# Shaping a minibinder for acyl carrier protein

The starting design is a 76-residue minibinder whose two helices lie against an acidic, partly hydrophobic face of its target, acyl carrier protein. All structures and binding outcomes here come from computation rather than measurement.

Target: MSDEIAAKVIKIVAEQLNVDEEEVRPDSSFVDDLGADSLDTVELVMALEEAFGIEIPDEDAEKIQTVQQAIDYIASKLD

Starting design: SVEAEIERLEERLRELFRGYLRKMTALRREVRANPEIGPEEYAERARRLRSGFAPDNSATGRRIEEAREELRRMRR

Predicted starting complex, target first:
Amino acid sequence: MSDEIAAKVIKIVAEQLNVDEEEVRPDSSFVDDLGADSLDTVELVMALEEAFGIEIPDEDAEKIQTVQQAIDYIASKLD
Amino acid sequence: SVEAEIERLEERLRELFRGYLRKMTALRREVRANPEIGPEEYAERARRLRSGFAPDNSATGRRIEEAREELRRMRR
């Protein structure tokens, strides 16, 4: 279950930020490591919401700064 | 100090994130509540929202890069 979530998040991050999946690691920061700006990060959060069928409140979205944080958040929402 | 300026600029980027996210959330909520707003109108409104943030986002990003480069020179 969580391995499937991690793989899907990595794919979405790579697609949204136009980087190779190989460069996307759990500890990667969207802004610092993967070259995202603030607008890209908003769009990434929205893509994750759509892909997993969840809603991410604004206050939670601003806390999601790394790939692992996104994985952990989504796993917690899907139980 | 240069370090303090970097921190202020980073806070500005977080404010831009929150502002863009808030407005996109409001737009998506409006579309959900009003099915007469079709995908073409949603796309145009989303594009306009993004364009309202893009200049500040680009300028702030440029200033952060300049400040970080200055900090590297000071440590030489």

On the binder's first helix, Phe17, Tyr20 and Leu21 gather around target Val42, while Met24 and Arg28 cover target Met46. From the second helix, Arg50, Phe53 and Asn57 meet target Leu39. Salt bridges border this patch, linking binder Arg18 to target Glu62, binder Arg28 to target Glu49, and binder Arg50 to target Asp40 and Glu43.

Each candidate is made from the working design, the best binder so far, and compared with it. Residues belong to the binder unless marked as the target's.

## L16I

What happens when Leu16, on the first helix, becomes isoleucine?

Predicted affinity is higher, and L16I enters the working design. Leucine has no lasting target contact, whereas isoleucine, which branches closer to the backbone, rests against target Ser38. That fit may outweigh two losses elsewhere: Arg50's salt bridge to target Asp40 and Phe53's contact with target Leu39.

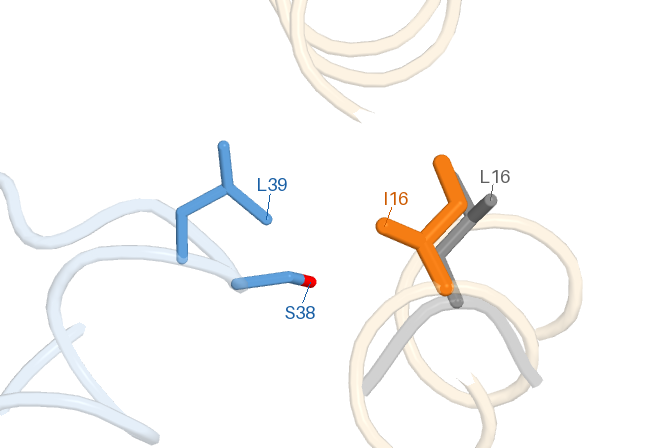
L16I beside target Ser38 and Leu39, with the old side chain gray, the new one orange and target residues blue. In every panel, a dashed line is a polar contact in that particular model; the text counts only contacts that most of the models share.

## G38T

How does threonine compare with Gly38 in the binder's loop?

Predicted affinity is about the same, so glycine stays. Neither residue engages the target. Arg50 regains its salt bridge to target Asp40, without an evident benefit.

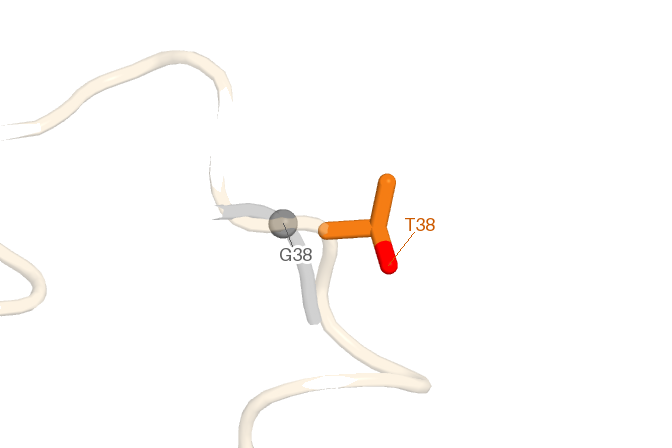
G38T, with no target residue near enough to draw.

## R32Q/S51A

What comes of glutamine for Arg32 on the first helix and alanine for Ser51 on the second?

The pair gives higher predicted affinity and is carried forward. Arg32 only grazes target Glu55, and Ser51 and both replacements have no steady target partner. Elsewhere, Arg50 recovers target Asp40 and Phe53 recovers target Leu39, while Ile16's packing on target Ser38 and Thr25's hydrogen bond to target Asp58 are lost. Alanine may steady the helix, but neither mutation can be credited separately.

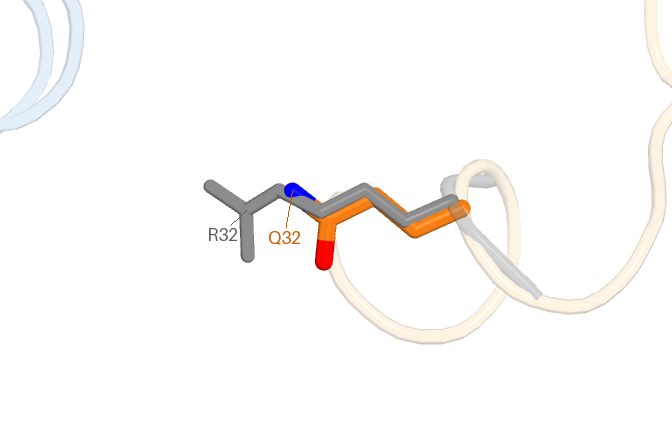
R32Q, with the old binder laid onto the new pose and no target residue in drawing range.

## M24F/N57M

What if Met24 becomes phenylalanine and Asn57 becomes methionine?

Predicted affinity is far lower, and the candidate, which cannot be placed reliably on the target, is dropped. In the working design, Met24 lies against target Met46 and Asn57 hydrogen-bonds to target Asp37. A rigid ring could crowd the first site, and methionine lacks the amide used at the second. Either or both could be responsible.

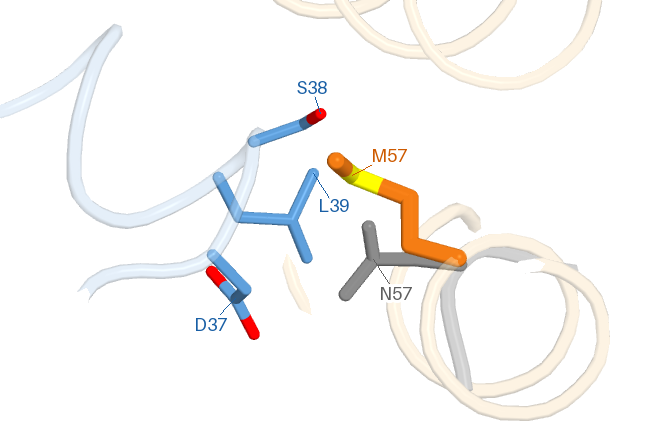
N57M laid onto the earlier pose, near target Asp37, Ser38 and Leu39.

## L13K/F53Y

How does the binder fare with lysine for Leu13 on the first helix and tyrosine for Phe53 on the second?

There is little change in predicted affinity, and neither is kept. Leu13 brushes target Ser38, and Lys13 makes a backbone hydrogen bond to it. Tyr53 leans on target Leu39 as phenylalanine does, suggesting that either ring serves.

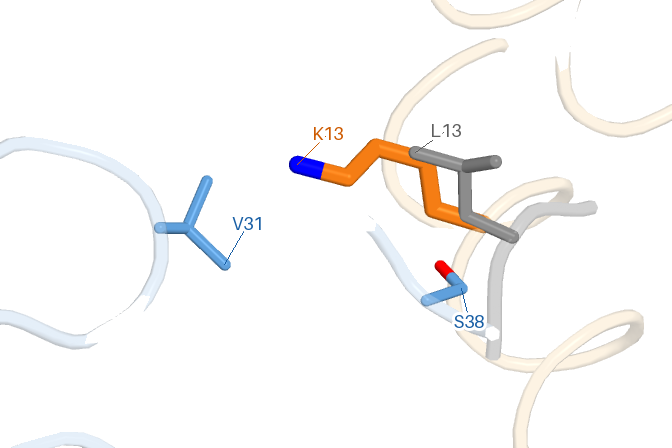
L13K with target Val31 and Ser38.

## Y20F

What is the effect of turning Tyr20 into phenylalanine?

Predicted affinity is much lower, so tyrosine stays. Tyr20 packs against target Leu39, Val42 and Glu43, and hydrogen-bonds to that glutamate. Phenylalanine lacks only the hydroxyl, yet yields no trustworthy pose. This points to the hydrogen bond as an important anchor.

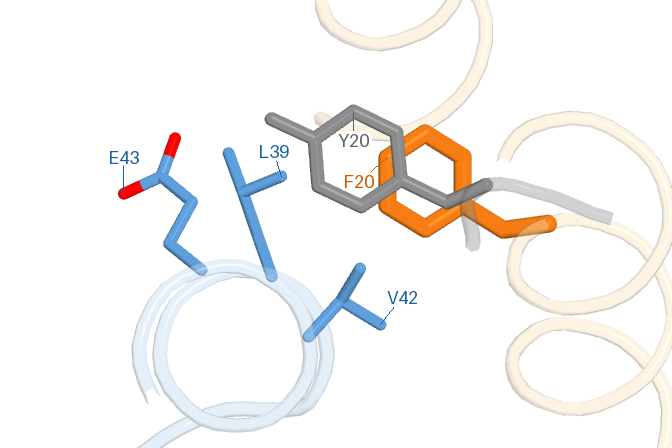
Y20F with target Leu39, Val42 and Glu43.

## F53I/N57R

Where do isoleucine for Phe53 and arginine for Asn57 leave the design?

They leave it with far lower predicted affinity and no dependable pose, and are set aside. Both original residues touch target Leu39, and Asn57 also bonds to target Asp37. Isoleucine offers less surface than the ring, and arginine may be too long despite its complementary charge, though their effects cannot be separated.

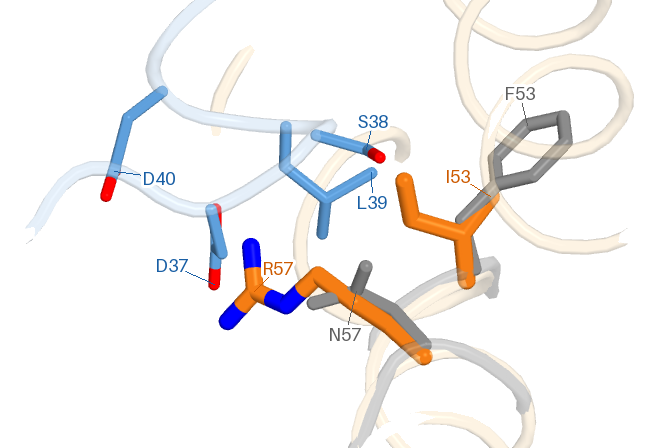
F53I/N57R laid onto the earlier pose, beside target Asp37, Ser38, Leu39 and Asp40.

## F17Y

What follows when Phe17 becomes tyrosine?

Predicted affinity is sharply lower, and phenylalanine remains. Its ring sits among target Thr41, Val42, Ala61 and Glu62. Tyrosine trades target Ala61 for target Ser38, and neighboring Arg18 stops packing against target Glu62. The pocket probably accommodates a hydroxyl poorly, forcing the ring to shift.

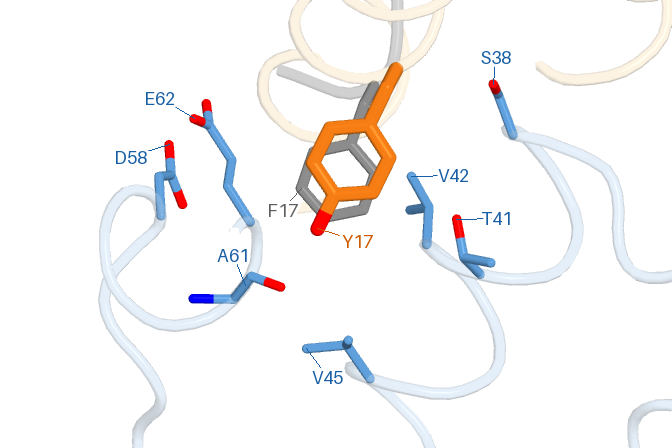
F17Y among target Ser38, Thr41, Val42, Ala61 and Glu62.

## I64L/R76Q

What about leucine for Ile64 on the second helix, with glutamine for the terminal Arg76?

This candidate has higher predicted affinity and becomes the working design. Neither position holds a target contact before or after, so the contacts do not explain the gain. An effect on the binder's own fold is possible, since leucine generally suits helices better than isoleucine.

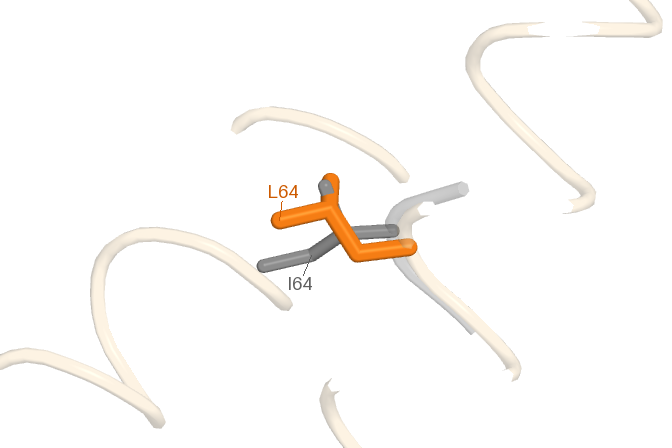
I64L, with no target residue close enough to show.

## F17Y/N57S

How does tyrosine at position 17 perform alongside serine at 57?

Predicted affinity comes out far lower, and both are discarded. Tyr17 again lacks phenylalanine's contact with target Ala61. Ser57 still touches target Leu39 but loses asparagine's hydrogen bond to target Asp37. Because F17Y is already costly alone, serine's share is unclear.

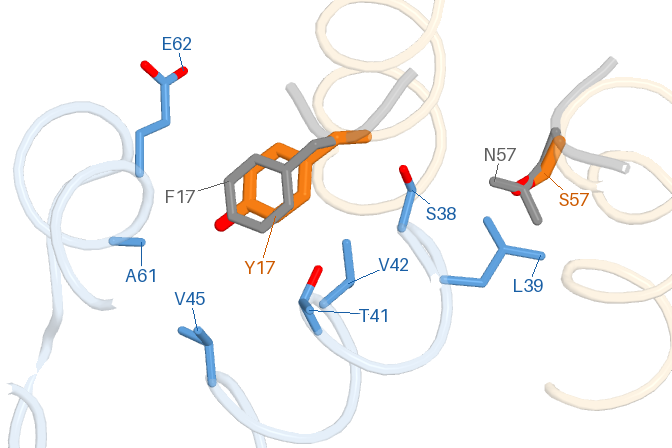
F17Y/N57S with target Leu39, Thr41, Val42, Ala61 and Glu62.

## R28H/N57L

What happens with histidine replacing Arg28 and leucine replacing Asn57?

The result is much lower predicted affinity with no reliable placement, so the working design stands. Histidine is shorter than arginine and mostly neutral, an unlikely substitute in the salt bridge to target Glu49. Leucine's side chain cannot hydrogen-bond to target Asp37. Both losses may contribute.

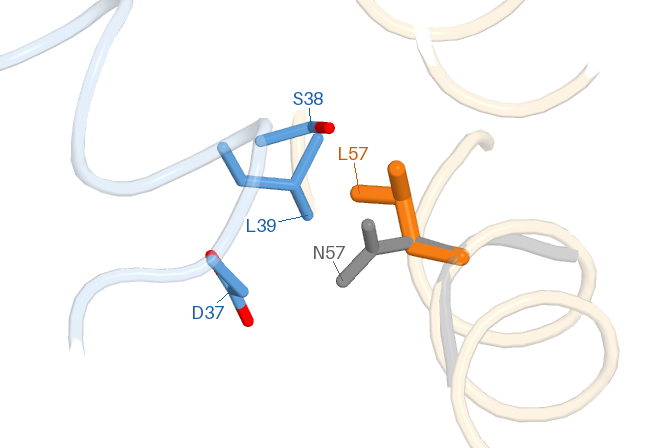
N57L laid onto the earlier pose, next to target Asp37, Ser38 and Leu39.

## I16L/L21Q

What if Ile16 returns to leucine while Leu21 becomes glutamine?

Predicted affinity is far lower, and neither mutation is adopted. Position 16 gives up a glancing contact with target Leu39. Gln21 keeps leucine's contacts with target Val42 and Asp58 but loses target Met46. A polar amide probably suits this hydrophobic patch poorly, and undoing L16I may add to the cost.

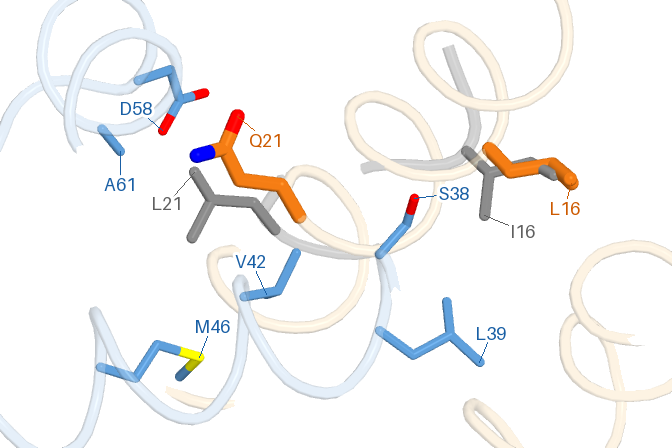
I16L/L21Q with target Ser38, Leu39, Val42, Met46 and Asp58.

## G19A/N57D

How do alanine for Gly19, on the first helix, and aspartate for Asn57 compare with the originals?

Predicted affinity holds roughly level, and the pair is not kept. Position 19 has no steady target contact either way. Asp57 still meets target Leu39 but hydrogen-bonds to target Ser38 instead of target Asp37. The new bond may offset repulsion between the two aspartates.

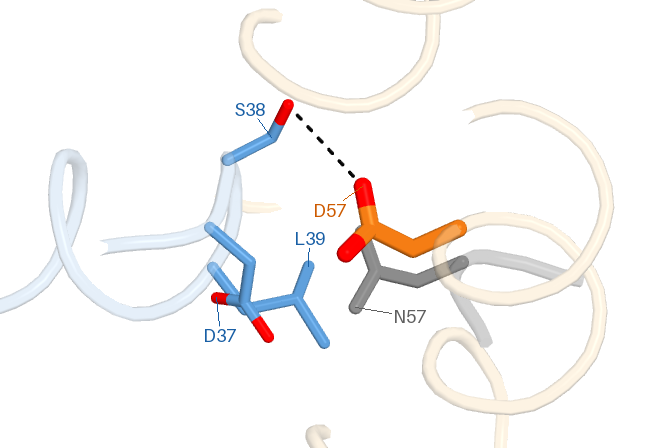
N57D beside target Asp37, Ser38 and Leu39.

## N57Y

What does tyrosine do in place of Asn57?

It makes predicted affinity much lower, so asparagine stays. The ring lies against target Ser38 and Leu39, without the hydrogen bond to target Asp37. Packing is also lost between Phe53 and target Leu39, Tyr20 and target Glu43, and Arg18 and target Glu62, although Arg18 and Arg22 pick up target Asp58. The bulky ring appears to displace the wider interface.

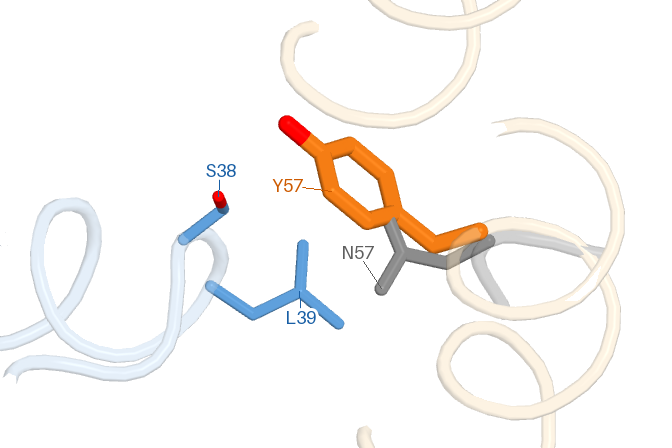
N57Y near target Ser38 and Leu39, with the old binder laid onto the new pose.

## N57D

How does aspartate at position 57 fare alone?

Predicted affinity is essentially unchanged, and the working design keeps Asn57. Aspartate again touches target Leu39 and bonds to target Ser38, close to the like charge of target Asp37. Compact shape and a local hydrogen bond seem to matter more than the particular partner.

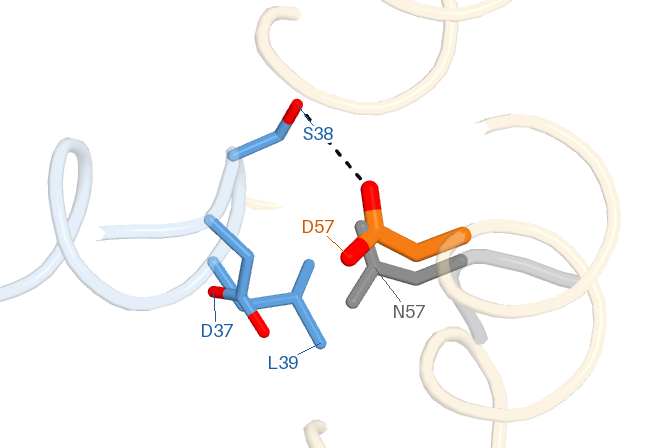
N57D with target Asp37, Ser38 and Leu39.

## Y20M/R28Y

What results from methionine for Tyr20 together with tyrosine for Arg28?

Predicted affinity is far lower, no convincing pose emerges, and the candidate is dropped. Methionine lacks the hydroxyl that bonds to target Glu43, and tyrosine lacks the charge that pairs with target Glu49. Either loss could account for the outcome.

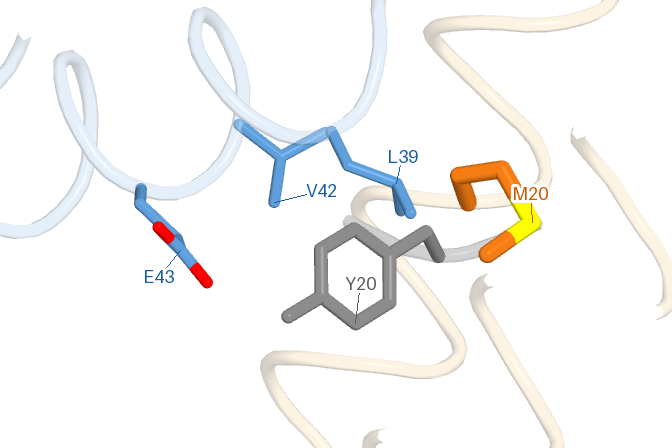
Y20M with target Leu39, Val42 and Glu43.

## L21N

What changes when Leu21 becomes asparagine?

Predicted affinity is lower, so leucine is retained. Asn21 still touches target Val42 and gains a hydrogen bond to target Asp58, but no longer reaches target Met46. The bond apparently does not repay the lost packing.

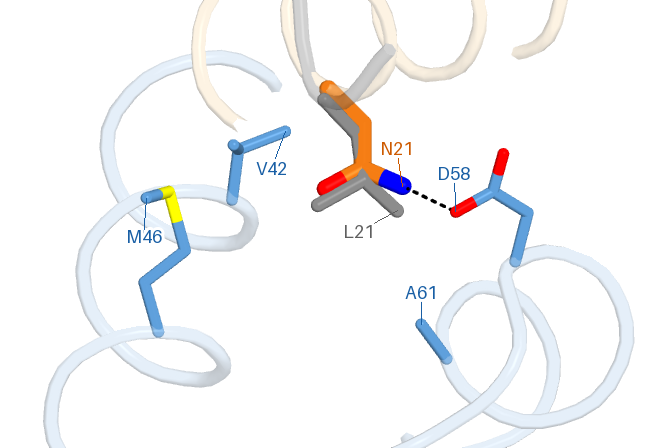
L21N among target Val42, Met46, Asp58 and Ala61.

## R28S

How does the design respond to serine in place of Arg28?

Its predicted affinity is much lower and its pose uncertain, so arginine stays. Arg28 lays its long chain against target Met46 and pairs its charge with target Glu49. Serine has neither the reach nor the charge, and this single mutation suggests that at least one is needed.

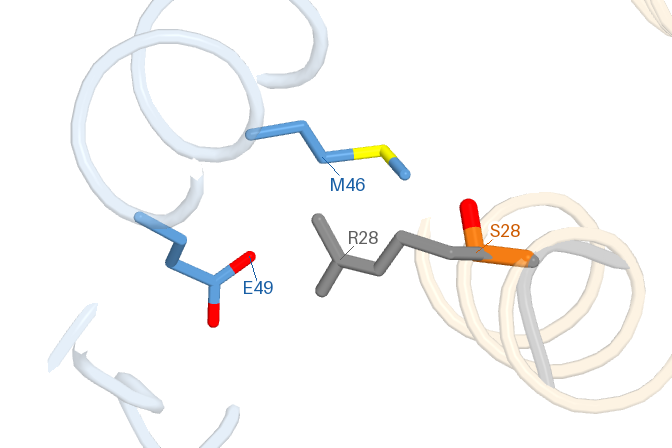
R28S laid onto the earlier pose, with target Met46 and Glu49.

## L21H

What about histidine in place of Leu21?

Predicted affinity stays about the same, and leucine remains. Histidine preserves the packing against target Val42, Met46 and Asp58 and hydrogen-bonds to that aspartate, which also gains a salt bridge from Arg22. Set beside glutamine and asparagine, it suggests that polarity is tolerated here if target Met46 stays covered.

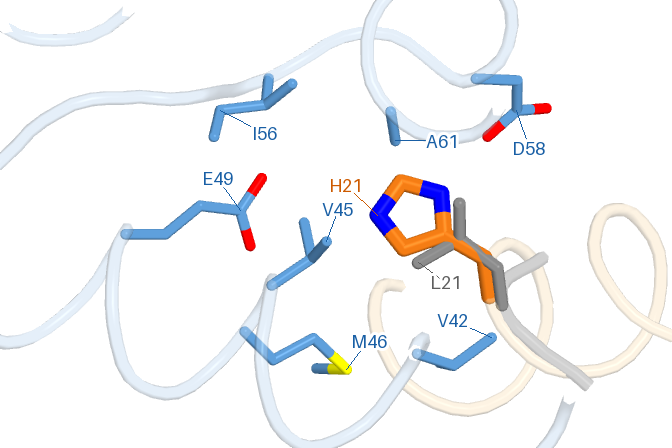
L21H with nearby target residues, including Val42, Met46 and Asp58.

## L16I/R32Q/S51A/I64L/R76Q

The best design overall carries these five mutations. Its predicted affinity is far higher than the starting design's, and its interface is modelled with confidence. The main contact residues are unchanged, so the gain may come from subtler effects on fold and positioning.

Final design: SVEAEIERLEERLREIFRGYLRKMTALRREVQANPEIGPEEYAERARRLRAGFAPDNSATGRRLEEAREELRRMRQ

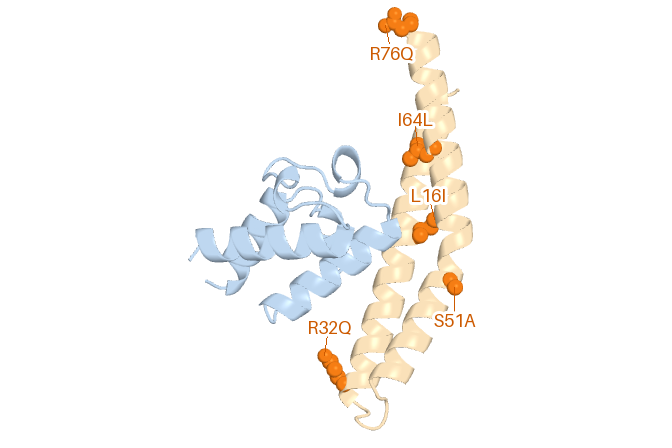
The final complex, with the target pale blue, the binder pale orange and side chains that differ from the start as orange spheres.

## What does this target want from a binder?

The predictions favor hydrophobic cover over target Leu39, Val42 and Met46, bordered by partners for the target's acidic residues. On the first helix, that means phenylalanine at 17, tyrosine at 20 to bond with target Glu43, leucine or histidine at 21 to reach target Met46, and arginine at 28 to pair with target Glu49. On the second, they favor compact, hydrogen-bonding asparagine or aspartate at 57 and appear to accept phenylalanine or tyrosine at 53. Arg18, Met24 and Arg50 complete the modelled interface, though none is varied alone.

The predictions argue against adding a hydroxyl at 17, removing the one at 20, and placing an amide at 21, a short neutral side chain at 28 or a bulky ring at 57.